Substitutions in an antibody Fv modelled against an ABM domain-containing protein

The target is an ABM domain-containing protein from Streptosporangiaceae.

Target sequence: MKPAPGIYGLLTVFTLLDGSGEAFDKLAEETVEAVQRNEPDTLLFVCHAVKSAPLQRIVYELYRDEVGYGEHQRQPHMERFATERVKYVLAANVIELSVNAAKVVPLPTRTVL

Starting Fv, numbered sequentially along each chain: VH: QVQLVQSGAEVKKPGSSVKVSCKASGGTLRLYPISWVRQAPGQGLEWMGWIMSVGGLTNYAQKFQGRVIITADESSNTAYMELNSLKSEDTAVYYCAKILDLFWLFSPPGSDYDKDIWGQGTMVTVSS VL: DIVLTQTPLSLPVSLGDQASISCRSSQSLDDDNEVIFLHWYLQKPGQSPKLLIYKVSDRYSGVPDRFSGSGSGTDFTLKISRVEAEDLGVYFCSQERILKSITFGAGTKLELK

All structures and effects on binding described here are predicted by computation, and none has been measured.

The first mutant combines heavy L31I with light I98F, and the modelled interaction gets much weaker. In the starting design, heavy L31 rests against target E96 and light I98 against target A82. The mutant cannot be placed reliably on the target, so its contacts are unknown. Branching closer to the backbone at heavy 31 or a bulky ring at light 98 could each spoil the fit.

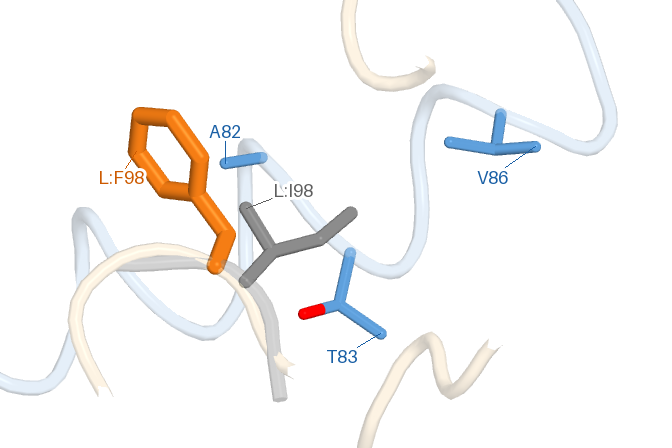
Light I98F, overlaid on the earlier pose near target A82, T83 and V86, with the old side chain gray, the new one orange and target residues blue. Only one of the repeated predictions is pictured each time, with dashes for its possible hydrogen bonds; some don't hold up in repeat predictions, and the text doesn't count them.

Heavy R30L/L102R with light K55F/L99K also leaves the modelled interaction far weaker than the starting design's, with no dependable pose. Heavy R30 forms salt bridges with target E66 and E96, which leucine cannot make. Positive charges also replace heavy L102 and light L99, near the nonpolar target V86 and A82, while light K55 only grazes V86. Several causes are thus plausible.

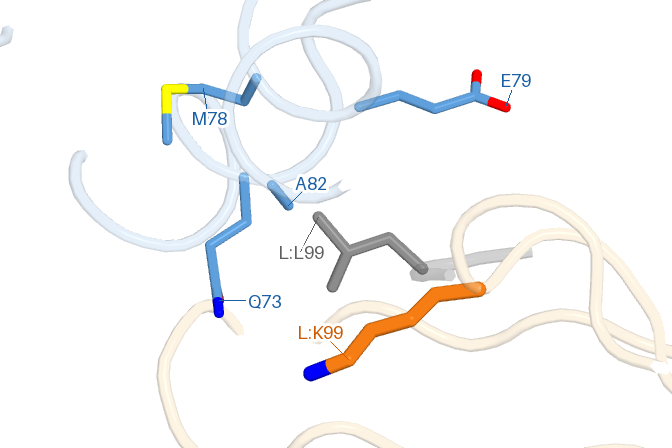
Light L99K, overlaid on the earlier pose near target Q73, M78, E79 and A82.

With heavy P108N, the modelled interaction gets stronger. The proline in CDR-H3 simply lies against target N93. Asparagine keeps that contact and adds a backbone-to-backbone hydrogen bond with target A92 and a hydrogen bond to the backbone of target V94. Unlike proline, it has a backbone NH and a polar side chain, which probably help the loop pair with this strand. Heavy L31 also reaches target Y69, although heavy W104 loses target V94. This becomes the best design so far.

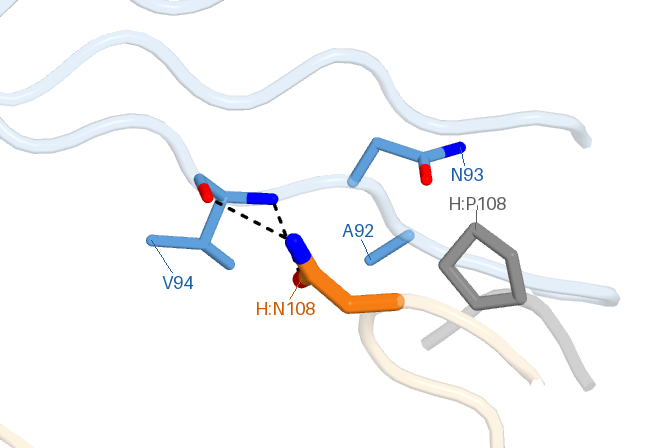
Heavy P108N beside target A92, N93 and V94, with the old binder overlaid on the new pose.

Adding heavy L57A/F103S strengthens the modelled interaction again, and both substitutions are carried forward. In CDR-H2, A57 sits against target G70 and R74, where leucine met Q73 and R74. S103 gives up the ring's packing against target R85 but retains the backbone hydrogen bond to it and the contact with target A82. Heavy W104 gains target T12, R85 and A92, while heavy L31 loses target Y69 and heavy F106 loses its backbone bond with target A92. Smaller side chains may let the tryptophan settle closer, though neither substitution is tested alone.

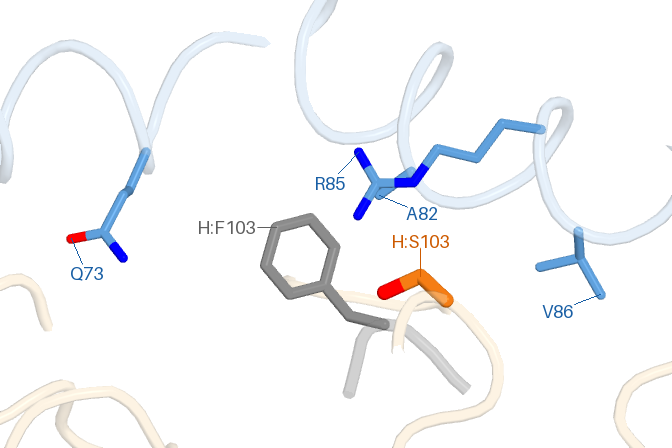
Heavy F103S among target Q73, A82, R85 and V86.

Heavy N108G makes the modelled interaction weaker than in the best design so far. Glycine only brushes target A92, N93 and V94, losing the asparagine's hydrogen bonds and packing. Heavy S107 gains a bond to the backbone of target A92, but heavy W104 loses target T12 and R85. A backbone NH alone seems insufficient here, and N108 stays.

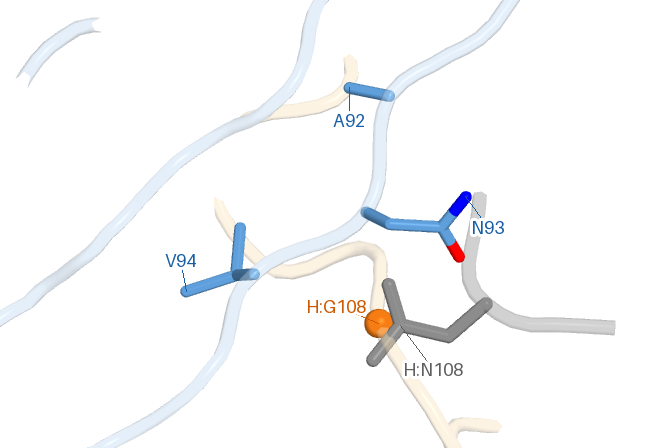
Heavy N108G beside target A92, N93 and V94.

When heavy Y113L is paired with light N33D, the modelled interaction is essentially unchanged. Leucine contacts target V94, which the tyrosine only skims at this stage. Light 33 exchanges a hydrogen bond to the backbone of target T83 for one from its own backbone to target K87. Light E34 gains a salt bridge with K87 as well, and heavy L31 meets target V94. These new contacts bring no net benefit, and the pair is not adopted.

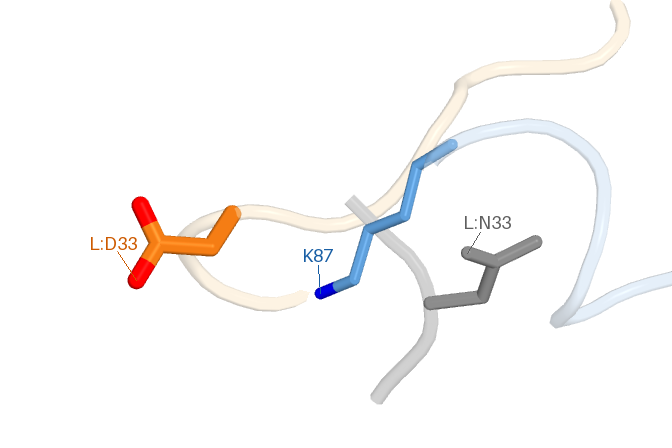
Light N33D near target K87, with the old binder overlaid on the new pose.

The next mutant carries heavy L31F/A57Y and light N33D/L99G. Its modelled interaction is much weaker, and its position on the target is uncertain. Aromatic rings replace heavy L31, beside target E96, and heavy A57, close against target G70 and R74, so crowding is possible. Glycine also removes the side chain with which light L99 now contacts target M78. Light N33D, present in the preceding neutral mutant, is a less likely cause.

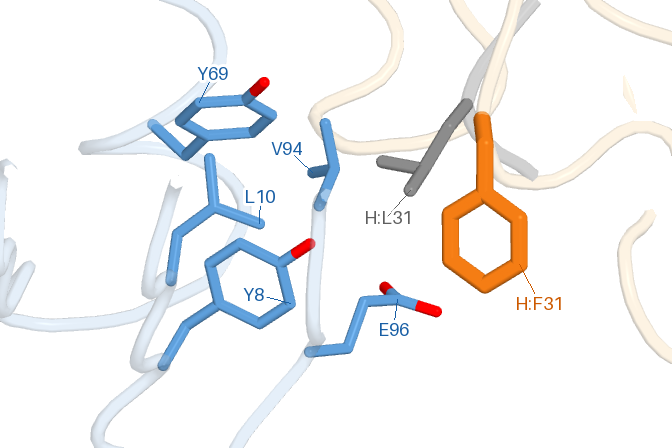
Heavy L31F, overlaid on the earlier pose near target Y8, L10, Y69, V94 and E96.

For heavy G55N/L102K, the modelled interaction weakens sharply and again no reliable pose emerges. G55 lies just off target E66, V67 and G70, where a side chain may have little room. L102 now rests on target V86, a nonpolar partner poorly suited to lysine. Either substitution could be responsible.

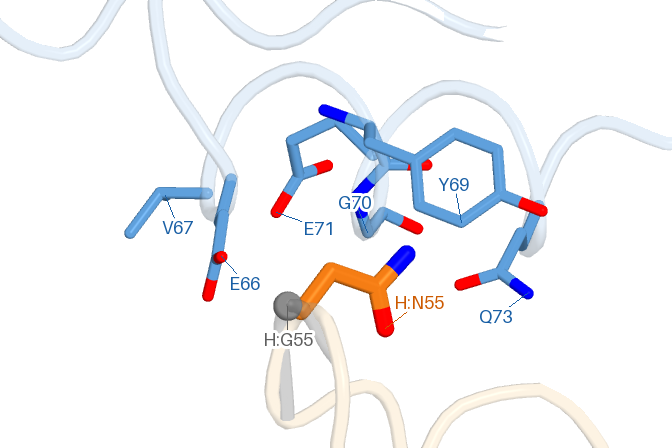
Heavy G55N, overlaid on the earlier pose near target E66, V67, Y69, G70, E71 and Q73.

Heavy P33E/F106N/S107T with light N33D gives a stronger modelled interaction. F106 had only marginal contact with the target strand from L90 to A92, whereas N106 hydrogen-bonds to the backbone of L90, lies against A91 and restores the backbone pairing with A92. Heavy T107 contacts target A92 as serine did, light D33 again trades target T83 for K87, and heavy 33 has no lasting target contact as either residue. Heavy L31 gains target L10 and Y69, and light L99 gains target E79. The bonds made by N106 are an appealing explanation, but its share cannot be isolated. All four substitutions enter the best design so far.

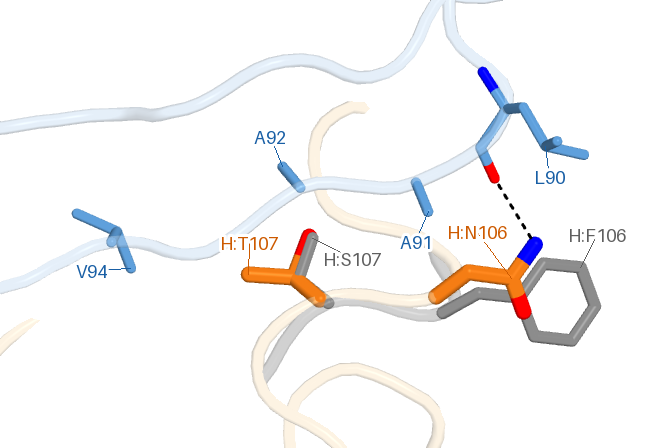
Heavy F106N/S107T beside target L90, A91, A92 and V94.

The modelled interaction stays about the same with heavy S53T/K115E, which is not kept. Neither position holds a steady target contact before or after, consistent with the small effect of even a charge reversal. Heavy L31 loses target Y69 without an evident cost.

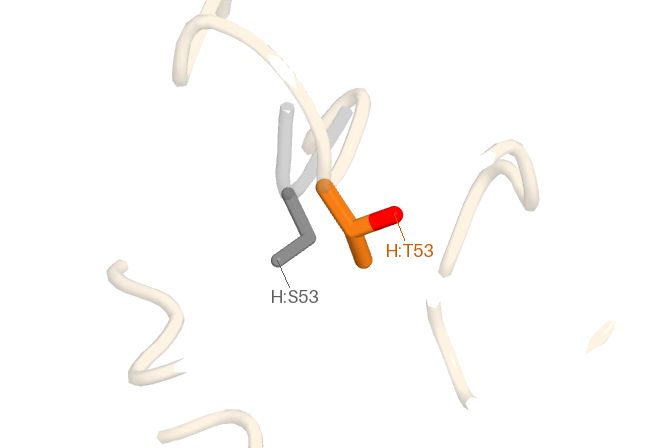
Heavy S53T, with no target residue close enough to be drawn.

Combining heavy T107Q with light D58N weakens the modelled interaction. Threonine sits against target A92, but the longer glutamine makes only glancing contact with A91, A92 and N93, and heavy N106 loses its backbone bond with A92. Light L99 gains target A82. Since light 58 has no stable target contact in either form, disturbed strand pairing is the likelier explanation, and the earlier residues remain.

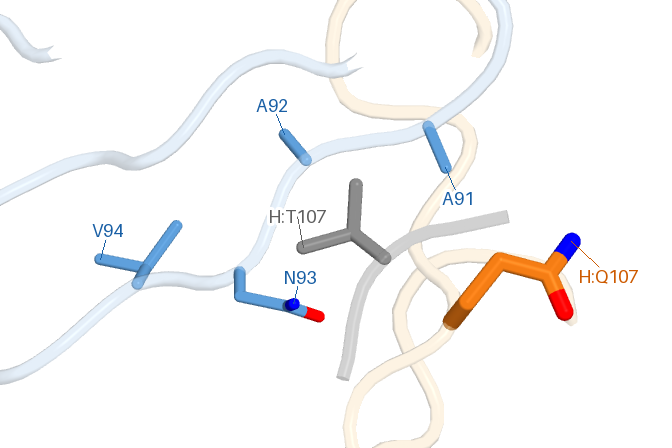
Heavy T107Q beside target A91, A92, N93 and V94.

Heavy Y113L, this time alone, makes the modelled interaction weaker. In the best design so far, the tyrosine rests against target V94, and the shorter leucine fails to hold that contact. Heavy L31 also loses target L10 and Y69, and heavy W104 loses target T12. The same substitution was part of a neutral mutant in which leucine did reach V94, so the value of the tyrosine apparently depends on its surroundings.

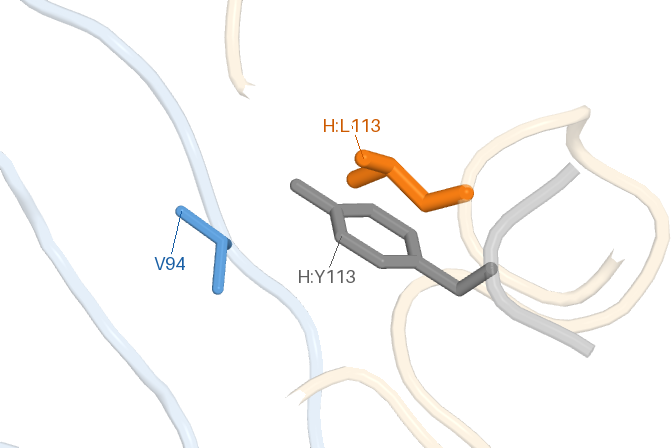
Heavy Y113L near target V94.

With heavy L31V/S103P/N108V and light L99M, the modelled interaction becomes far weaker. Heavy V31 keeps target E96 but falls short of L10 and Y69. Heavy V108 retains the backbone pairing with target A92 and the contact with N93, but not the hydrogen bond to V94. Heavy P103 preserves the serine's contacts, and light 99 shifts from target M78 and E79 to Q73. Light I98 gains target T83 and light K100 a salt bridge with target E79, but these seem unable to offset the losses at heavy 31 and 108.

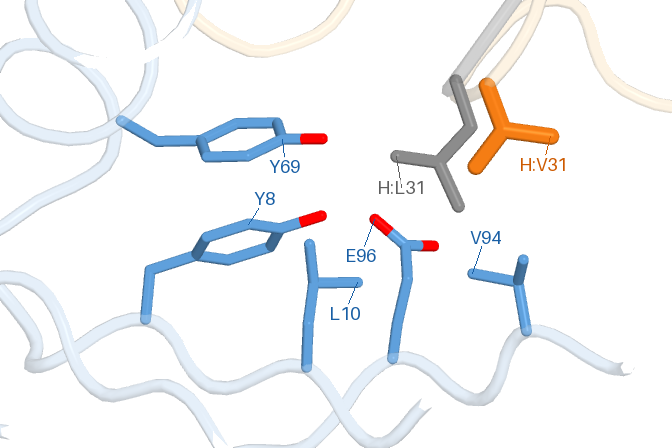
Heavy L31V among target Y8, L10, Y69, V94 and E96.

A large weakening of the modelled interaction also follows heavy L31I/V54L/S103R/N108H. Neither I31 nor H108 keeps a steady target contact. L54 merely grazes target G70, whereas valine fitted against Y8, E66 and Y69. Heavy A57 loses target G70, and heavy N106 and T107 lose their hold on target A92. R103 still contacts target A82 and bonds to R85 through its backbone. The losses span all three heavy-chain loops and cannot be assigned to one substitution.

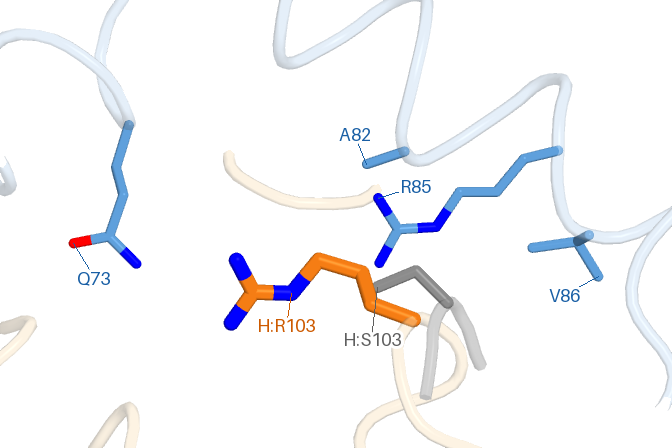
Heavy S103R among target Q73, A82, R85 and V86.

Light D33M/L99I leaves the modelled interaction much as it was and is not carried forward. Methionine replaces the backbone hydrogen bond to target K87 with packing against T83 and E84, while isoleucine contacts target A82 instead of M78 and E79. These positions appear to accept alternative contacts along the helix, although a gain at one could mask a loss at the other.

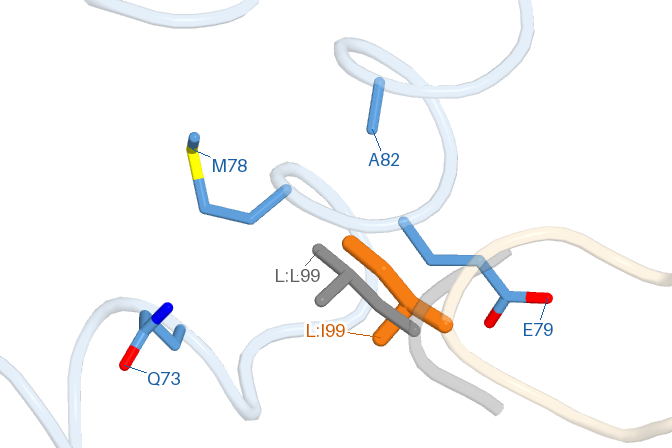
Light L99I near target Q73, M78, E79 and A82.

Under heavy L31T/A57S/S103T and light L99D, the modelled interaction gets much weaker, and no trustworthy pose is obtained. Threonine offers less hydrophobic surface than heavy L31 presents to target L10 and Y69, and aspartate at light 99 would put a negative charge near target E79. Both seem more disruptive than the modest changes at heavy 57 and 103, but this remains conjecture.

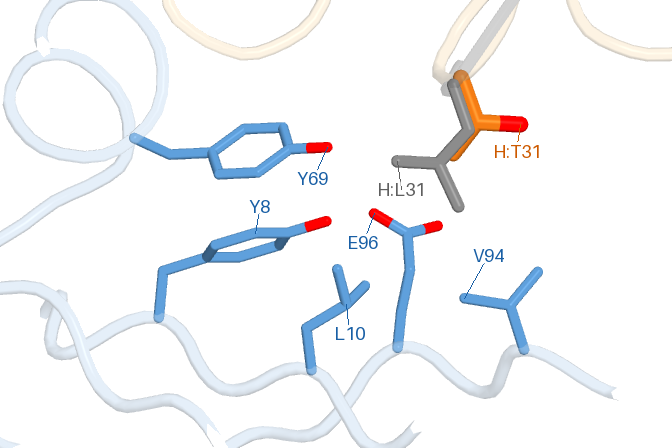
Heavy L31T, overlaid on the earlier pose near target Y8, L10, Y69, V94 and E96.

Heavy N106F/N108T yields a weaker modelled interaction. Phenylalanine loses the hydrogen bonds to target L90 and A92 and only brushes the latter. Threonine bonds to target N93 but gives up the bonds to the backbone of A92 and V94. Light L99 gains target A82. The result fits the view that the two asparagines secure CDR-H3 along the strand.

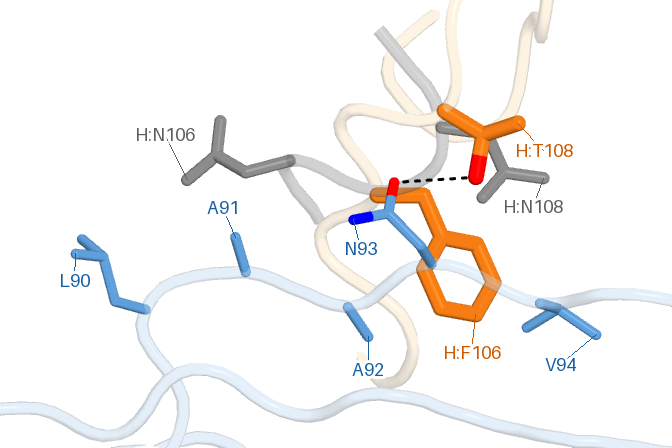
Heavy N106F/N108T beside target L90, A91, A92, N93 and V94.

The best design overall therefore carries heavy P33E/L57A/F103S/F106N/S107T/P108N and light N33D. Its interface is predicted with confidence, and its modelled interaction is far stronger than that of the starting design.

Final sequence: VH: QVQLVQSGAEVKKPGSSVKVSCKASGGTLRLYEISWVRQAPGQGLEWMGWIMSVGGATNYAQKFQGRVIITADESSNTAYMELNSLKSEDTAVYYCAKILDLSWLNTNPGSDYDKDIWGQGTMVTVSS VL: DIVLTQTPLSLPVSLGDQASISCRSSQSLDDDDEVIFLHWYLQKPGQSPKLLIYKVSDRYSGVPDRFSGSGSGTDFTLKISRVEAEDLGVYFCSQERILKSITFGAGTKLELK

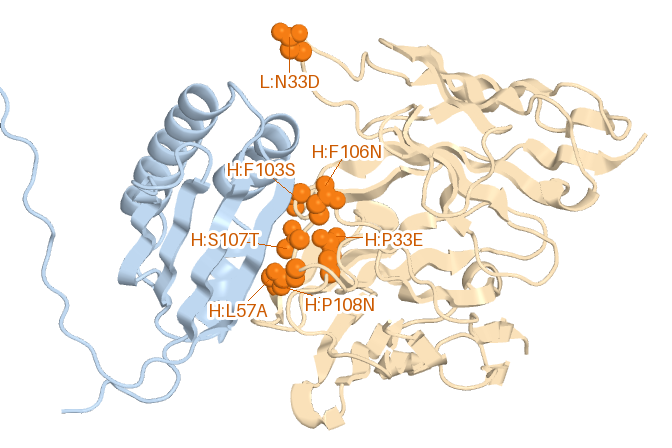
The final complex, with the target pale blue, the binder pale orange and side chains that differ from the start shown as orange spheres.

Against this target, the predictions favor a CDR-H3 that hydrogen-bonds to the backbone of the strand from L90 to V94. Asparagine suits heavy 106 and 108, with a compact residue at 107, and the support is most direct at 108, where it outperforms both proline and glycine. Beside them, heavy W104 supplies a large ring for target T12, R85, A92 and V94, and heavy Y113 is preferred to leucine against V94. Small residues at heavy 57 and 103 are favored as a pair, although the backbone bond from 103 to target R85 survives varied side chains.

The favored design also keeps heavy L31 against target L10, Y69 and E96, heavy V54 against target Y8, E66 and Y69, and complementary charges, with heavy R30 facing target E66 and E96 and light R97 facing target E79. Light V35 and F37 cover target V86, while light 33 and 99 tolerate some variation. The predictions argue against replacing heavy L31, adding bulk at heavy 54, 55 or 57, placing a positive charge at heavy 102, or putting glycine or a charge at light 99, with the caveat that each of these appears only alongside other substitutions.